# Redesigning a nanobody against a bacterial CBS domain-containing protein

Target sequence: MDVQEIMTPNPYCLNITDTIQHAAQEMKQHNIGVLPVCAGDTLAGIITDRDIVLGCVASGSLPGQCLVKEYMTANPFNVSPQTNIEEALQVMSREQIRRLCVIQNGHVVGMLSLGDLVQHLPNDSRISQALAQISEPVRGQLPVGVA

Starting nanobody, numbered sequentially rather than by an antibody scheme: QVQLQESGGGLVQAGGSLTLSCAVSGLTSSINLLGWFRQAPGKEREFVAAILWNVPVTYYTDSVKGRFTISRDNAKNTVFLQMNSLKPEDTAVYYCAARRANYIKPERGESDYDYWGQGTQVTVSS

Co-folded model of the target and the binder:
């Protein structure tokens, strides 16, 4: 089973010059906590509601004056639409992340969540072990979440 | 390992232009951000501009916006800083710097950069 069969296709992509306020509005409207950020049609980063809170809001900055490129995580991990879903789980486990951008020919074609994987994988100890590893703190480095 | 080599510094009159180059060699897959810093005599090293290695997303300090342009030649692993409308206050040693490829949030401070060039002198005469 490939990632393209279970991913969220054609996600809303922010532009690098969009405001944090716009990003928050899209997250609220679509009830999502993460969005890809693009320069034109090319993936540049990923931004989360946690990034917005810890970066823009905590500094006392105005969300209408902050740009997403200043607060995004650049060069996010990604997979192809043809990637096997077990391989995608291994990437999430190894990198301790819960989201992957799906990229084809330099363009964002989907978003894949840990929840998407869990719903389509057999219930076994490998799922439980992967989830435990994703949830562990990185030794000597606190996780900076794509949650 | 990554090695950075600056070139293109020199003496220029105020209002003039200069282009700095940074040639990147070694394990280039290990970097995600390349930037320019400068250090004027008696001052701390300060951020000037940066570009993402894989996507042409750029960042500038306020004092150079509209005058300086950072760009990348994809084929040659080279980053350029085009400096226009130069002022005597732009006189400094300019350093190319690169940050390791990871998903940790980008920062603008010099402590966030892992690889540094030797520096090139830019002198703007009045």
């Amino acid at each position: 089973m490939d990632v393209q069969e279970i991913m969220t296709p054609n996600p809303y992509c922010l532009n690098i010059t969009d405001t944090i306020q716009h990003a928050a509005q899209e997250m609220k409207q679509h009830n999502i906590g993460v969005l890809p950020v693009c320069a034109g049609d090319t993936l540049a980063g990923i931004i989360t509601d946690r990034d917005i809170v810890l970066g823009c809001v905590a500094s006392g900055s105005l969300p209408g004056q902050c740009l997403v490129k200043e607060y995004m995580t650049a060069n996010p991990f990604n997979v192809s639409p043809q990637t096997n879903i077990e391989e995608a789980l291994q990437v999430m486990s190894r990198e301790q992340i819960r989201r992957l951008c799906v990229i084809q020919n330099g363009h964002v074609v989907g978003m894949l969540s840990l929840g998407d994987l869990v719903q389509h994988l057999p219930n076994d100890s490998r799922i439980s072990q992967a989830l435990a590893q994703i949830s562990e703190p990185v030794r000597g480095q606190l996780p900076v979440g794509v949650a | 390992q990554v090695q950075l080599q600056e070139s293109g510094g020199g003496l220029v009159q105020a209002g003039g232009s200069l282009t700095l180059s940074c040639a990147v060699s070694g394990l280039t897959s290990s970097i995600n951000l390349l930037g320019w810093f400068r250090q004027a005599p008696g001052k701390e090293r300060e951020f000037v501009a940066a570009i993402l290695w894989n996507v042409p997303v750029t960042y500038y300090t306020d004092s150079v916006k509209g005058r300086f342009t950072i760009s990348r030649d994809n084929a040659k692993n080279t980053v350029f800083l085009q400096m226009n409308s130069l002022k005597p206050e732009d006189t400094a040693v300019y350093y190319c710097a690169a940050r390791r490829a990871n998903y940790i949030k980008p920062e603008r401070g010099e402590s966030d950069y892992d690889y540094w060039g030797q520096g090139t002198q830019v002198t703007v005469s009045s």

All structures and binding effects here are computed predictions, not measurements.

## CDR3 and the target's loop around Asn75

The first variant, Y103M, replaces a CDR3 tyrosine that rests against the target's Phe77 and Ile97. The predicted effect is stronger binding, and this becomes the best design so far. Met103 lies against the target's Thr73, Pro76 and Phe77 and forms backbone-to-backbone hydrogen bonds with Ala74 and Asn75. A slim, flexible side chain probably lets the two backbones draw together.

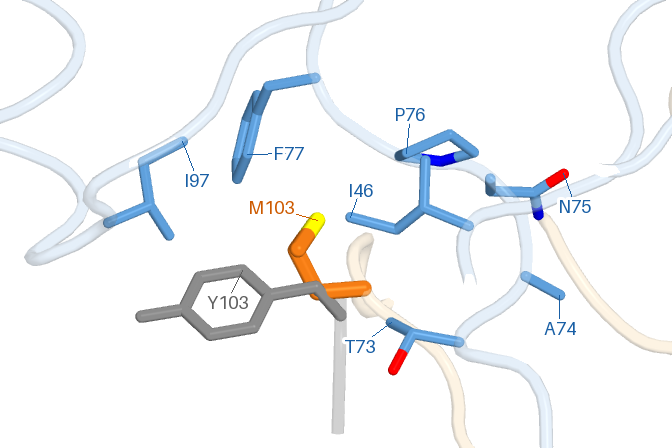
Y103M near the target's Thr73 to Phe77 and Ile97, with the old side chain gray, the new one orange and target residues blue. In every panel, a dashed line is a polar contact in that particular model; a bond that most other predictions lack is treated as absent in the text.

A101P changes a CDR3 alanine with no lasting target contact. It is predicted to reduce affinity sharply and is dropped. The complex can no longer be modelled reliably, perhaps because proline restricts the backbone in a way this version of the loop cannot absorb.

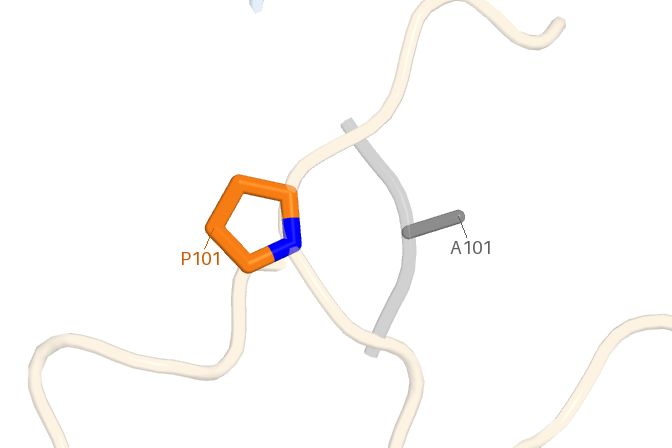
A101P, with no target residue close enough to draw.

Next come I104F and P106E together. The binder's Ile104 shares a backbone hydrogen bond with the target's Ala74, and Pro106 touches the target's Glu70. Modelled binding seems far weaker than for the best design so far, and no dependable binding mode emerges. The phenyl ring may crowd the backbone pairing, or the new glutamate may repel Glu70. Neither is kept.

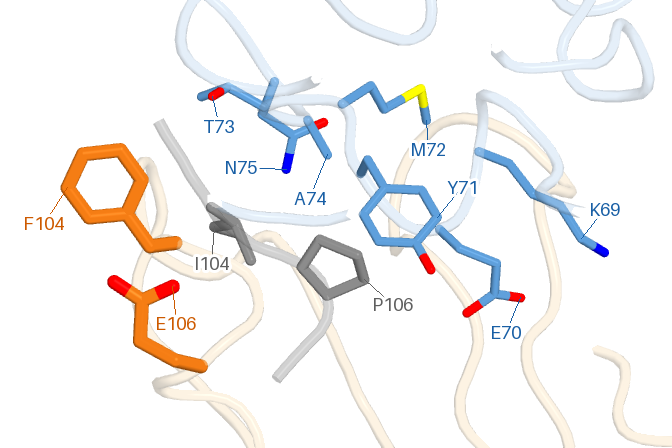
I104F and P106E laid onto the earlier pose, beside the target's Lys69 to Asn75.

N102G removes a CDR3 side chain that leans on the target's Phe77. Predicted affinity goes down, so Asn102 stays. The glycine only grazes the target's Asn75, while the binder's Met103 gains contact with Ile97 but loses its backbone bond to Asn75. The asparagine may help hold its neighbor in place.

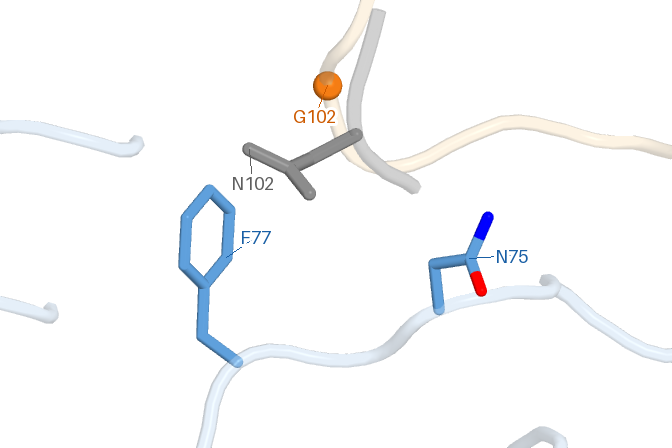
N102G near the target's Asn75 and Phe77.

## CDR2 and the surface around Ile16, Lys69 and Ala74

L52K replaces a CDR2 leucine that sits against the target's Ala74. The variant is predicted to be much less able to bind and is discarded. Its position on the target becomes uncertain, plausibly because a charged amine is costly to bury against a methyl group.

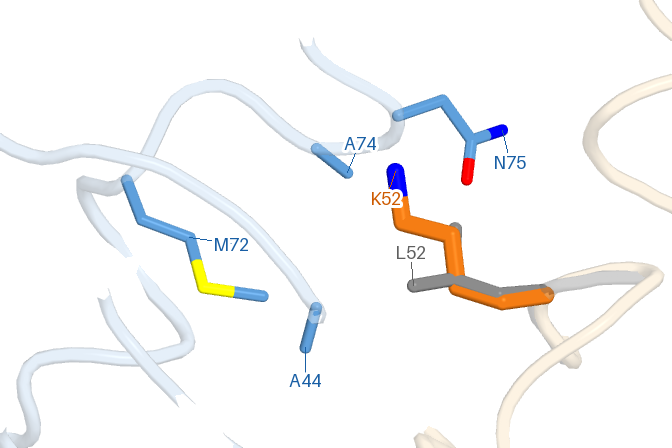
L52K laid onto the earlier pose, near the target's Ala44, Met72 and Ala74.

V57H and Y59W enlarge two CDR2 residues. Val57 touches the target's Ile16 and Lys69, while Tyr59 lies along Lys69 and Glu70 and hydrogen-bonds to the Lys69 backbone. The expected effect is much weaker binding, with no trustworthy model of the complex, and the pair is dropped. Histidine may fit poorly, and tryptophan lacks tyrosine's hydroxyl, but their effects cannot be separated.

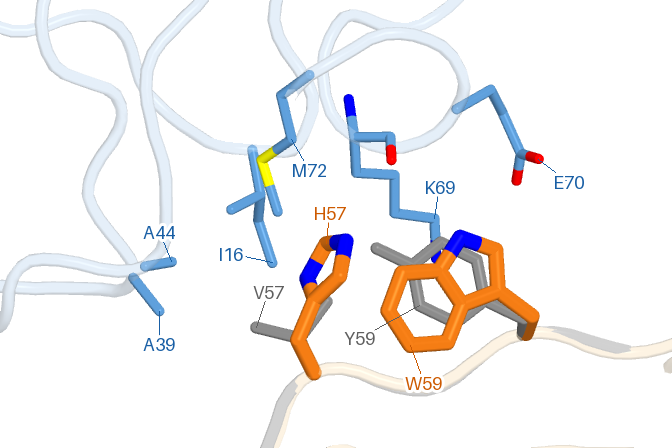
V57H and Y59W laid onto the earlier pose, near the target's Ile16, Lys69 and Glu70.

V57Q changes only the valine facing the target's Ile16 and Lys69. It is predicted to be strongly affinity-reducing and is set aside. No reliable docking remains, and a longer, polar side chain probably suits this greasy contact poorly.

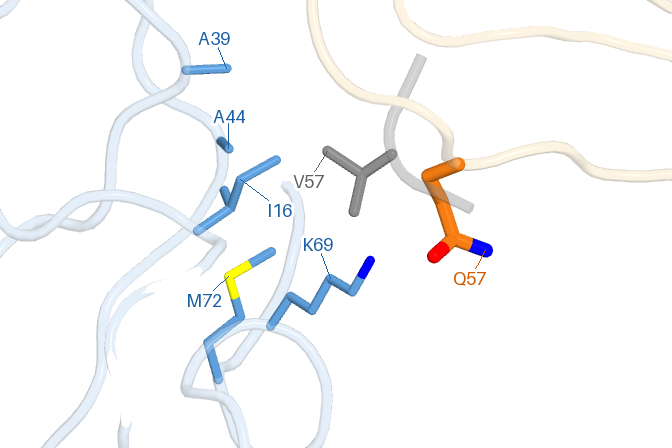
V57Q near the target's Ile16, Ala44 and Lys69.

V57Y puts an aromatic ring at the same contact. Modelled binding seems far weaker, again without a settled binding mode, so Val57 stays. Taken with histidine and glutamine, this suggests a site that favors a compact, nonpolar residue.

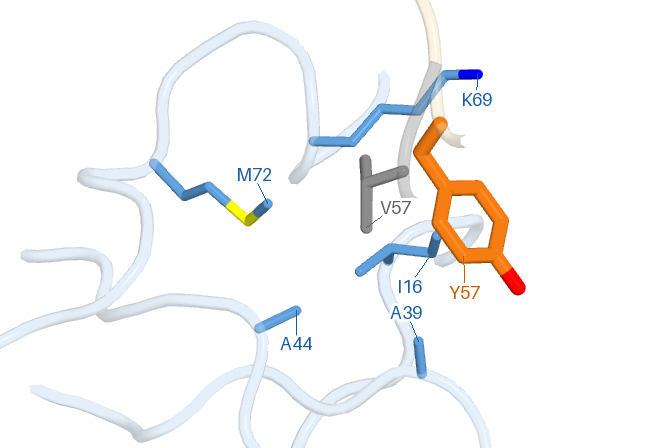
V57Y near the target's Ile16, Ala44 and Lys69.

## CDR1 at Asn75

N32G strips the side chain from a CDR1 residue that touches the target's Asn75 and hydrogen-bonds to it through the backbone. Predicted affinity goes up, making this the best design so far. Gly32 keeps the backbone bond, and the binder's Lys105 gains contact with the target's Met72. Losing the side chain may let the loops settle more comfortably.

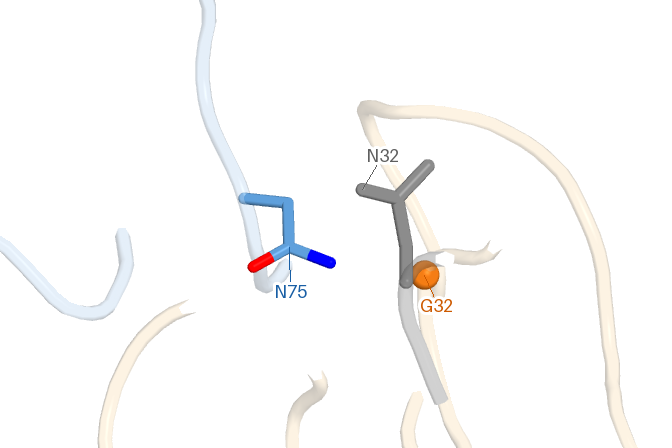
N32G beside the target's Asn75.

## The CDR2 and CDR3 loops around Glu70

V57T, Y59R, K105L and P106L arrive together. Val57 and Tyr59 flank the target's Lys69, and Pro106 touches its Glu70. The binder's Lys105 forms a salt bridge with Asp51, hydrogen-bonds to Thr73 and the Tyr71 backbone, and touches Met72. The variant is predicted to be much less able to bind, cannot be placed with confidence, and is discarded. Leucine cannot make lysine's polar contacts, but any of the four mutations could be responsible.

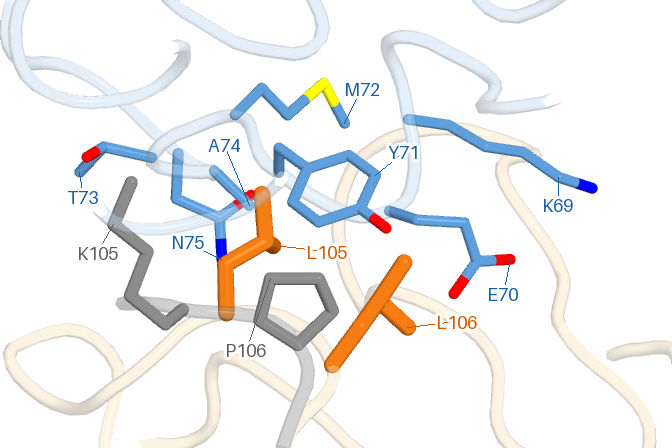
K105L and P106L laid onto the earlier pose, beside the target's Lys69 to Asn75.

R99A, E107P, D112E and D114G all change CDR3 residues without steady target contacts. The predicted effect is stronger binding, and all four enter the best design so far. The new residues also stay off the target, but the binder's Ala101 and Asn102 gain hydrogen bonds to the target's Asn75, and Ile104 now touches it. Meanwhile, Lys105 loses its links to Asp51, Tyr71 and Met72. The set probably reshapes the loop, though no single mutation can take the credit.

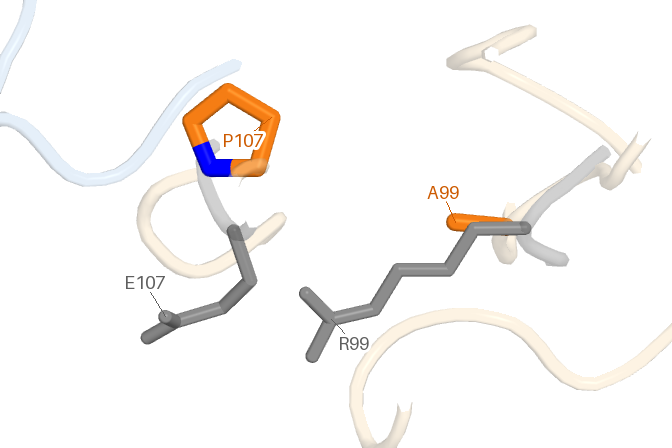
R99A and E107P, with no target residue close enough to draw.

A101P is tried on this new background, where the Ala101 backbone hydrogen-bonds to the target's Asn75. It is predicted to be strongly affinity-reducing and is not kept. Pro101 merely brushes Asn75, suggesting that its ring pulls this loop out of alignment.

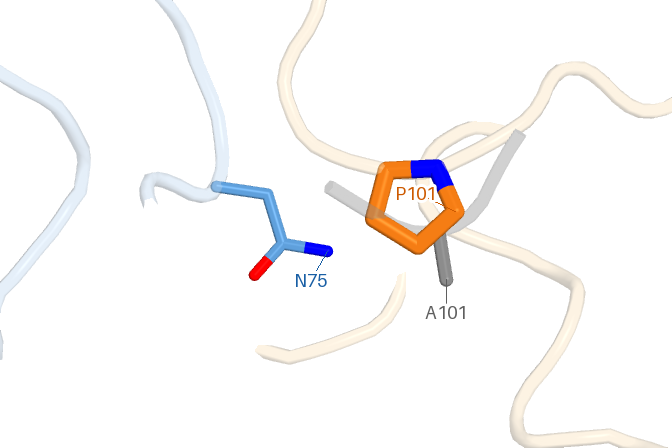
A101P beside the target's Asn75.

Y59N shortens the CDR2 tyrosine that lies along the target's Lys69 and Glu70 and bonds to the Lys69 backbone. Modelled binding seems far weaker than for the best design so far, and the docking becomes unreliable, so Tyr59 stays. Asparagine can form hydrogen bonds, but probably lacks the necessary reach and flat surface.

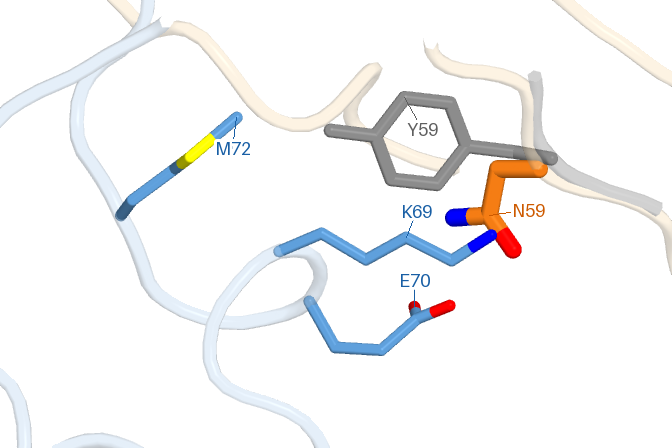
Y59N laid onto the earlier pose, near the target's Lys69, Glu70 and Met72.

G109L adds a side chain at a CDR3 position with no lasting target contact. Predicted affinity goes down, and the glycine is retained. Leu109 makes no steady contact either, so the interface offers no explanation. The loop may need glycine's backbone freedom here.

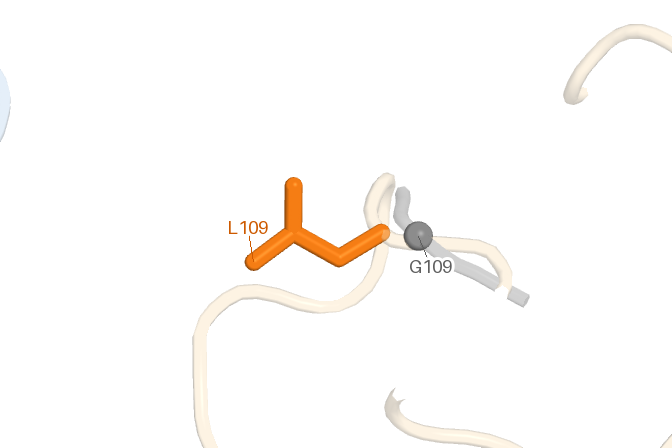
G109L, with no target residue close enough to draw.

A101P is now paired with P106Y. The binder's Ala101 bonds to the target's Asn75, and Pro106 rests against Glu70 and Tyr71. The variant is predicted to be better able to bind and becomes the best design so far. Pro101 keeps the backbone bond, while Tyr106 has no steady target contact. Lys105 recovers its Asp51 salt bridge and Tyr71 backbone bond, although Ile104 no longer nestles against Ala74 and Asn75.

Since A101P alone fared badly on the same background, P106Y makes the difference, perhaps by freeing the backbone to accommodate the new proline. P106Y alone is untested.

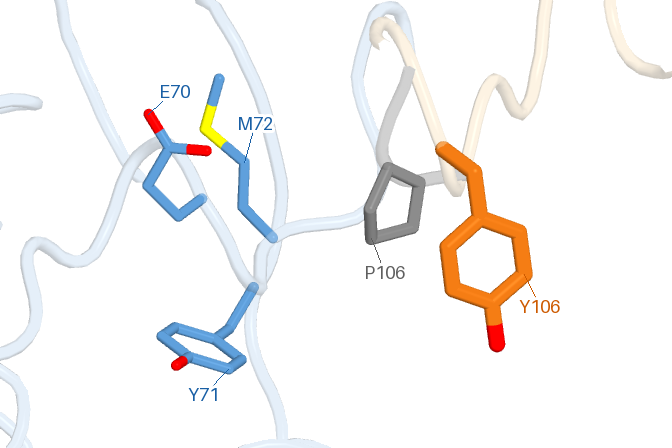
P106Y near the target's Glu70, Tyr71 and Met72.

## Where the loops meet, from Ala74 to Phe77

G32D, L52N, T58N and P101L span all three CDRs. The Gly32 and Pro101 backbones bond to the target's Asn75, the Thr58 backbone bonds to its Lys69, and Leu52 touches its Ala74. The expected effect is much weaker binding, with no credible model of the complex, so none is kept. Crowding at position 32 and polarity at position 52 are plausible causes, but neither is isolated.

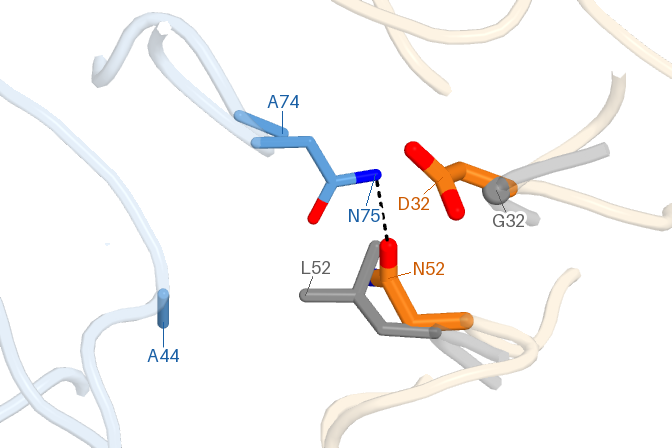
L52N and G32D near the target's Ala44, Ala74 and Asn75.

A99D, R100S, M103Y and P107E are all in CDR3. Of the old residues, only Met103 holds the target, touching Thr73, Pro76 and Phe77 and pairing with the Ala74 and Asn75 backbone. The combination is predicted to reduce affinity sharply and is dropped. Tyr103 retains most of these contacts and adds Ile97, but lacks the Ala74 bond. The binder's Asn102 loses its bond to Asn75, while Val57 picks up contact with Lys69. The tyrosine may disturb the pairing, or the other mutations, which remain off the target, may distort the loop.

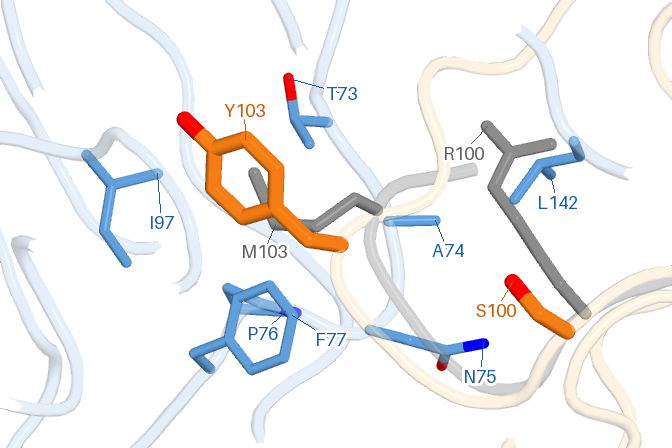
M103Y and R100S, with the target's Thr73 to Phe77 and Ile97.

N102G and M103Y change neighbors that both touch the target's Phe77 and hydrogen-bond to its Asn75 backbone, with Met103 also bonding to Ala74. Modelled binding seems weaker than for the best design so far, and neither is kept. Gly102 makes a backbone bond with Asn75, but Pro101 loses its own. Tyr103 touches Phe77 and hydrogen-bonds to the target's Glu95, giving up the backbone pairing. Those losses probably outweigh the new bonds.

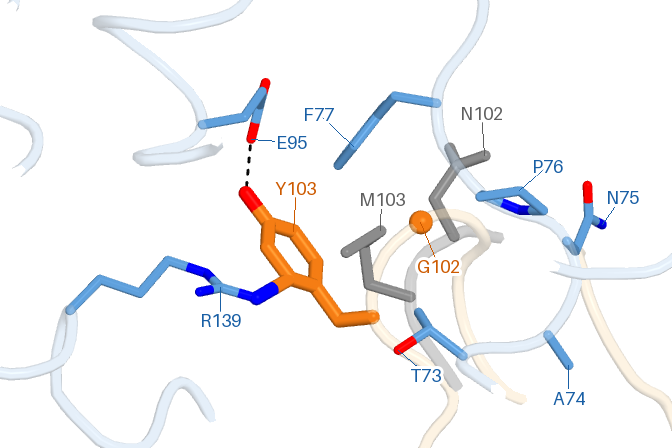
M103Y and N102G near the target's Thr73 to Phe77 and Glu95.

## What this target wants from a binder

The best design overall carries N32G, R99A, A101P, Y103M, P106Y, E107P, D112E and D114G. It is predicted to bind far better than the starting nanobody, with a confidently modelled interface.

Final sequence: QVQLQESGGGLVQAGGSLTLSCAVSGLTSSIGLLGWFRQAPGKEREFVAAILWNVPVTYYTDSVKGRFTISRDNAKNTVFLQMNSLKPEDTAVYYCAAARPNMIKYPRGESEYGYWGQGTQVTVSS

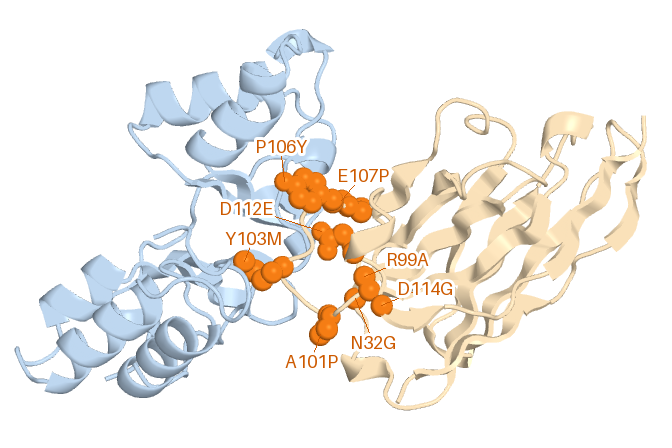
The final complex, with the target pale blue, the binder pale orange and side chains that differ from the start as orange spheres.

The predictions favor a close fit to the target's Ala74 and Asn75, built largely from hydrogen bonds involving the backbones of binder residues 32 and 101 to 104. Glycine suits position 32. Asparagine at 102 and a flexible, nonpolar methionine at 103 cover the target's Phe77, and do better than glycine and tyrosine there.

In CDR2, the models favor keeping nonpolar Leu52 against the target's Ala74, compact Val57 against Ile16, and Tyr59 along Lys69 and Glu70, with the Thr58 backbone also bonding to Lys69. Val55 touches the target's Thr42 and Ala44 but was never varied. The binder's Lys105 and Arg108 supply positive charges for the target's Asp51 and Glu70, although neither was tested alone and one improvement came despite losing the Asp51 bridge.

The predictions argue against lysine at 52, larger or more polar residues at 57, a short replacement for Tyr59, and leucine in place of Gly109. They also favor treating CDR3 as a unit: residues away from the target appear to shape its contacts, and proline at 101 is favored only alongside tyrosine at 106.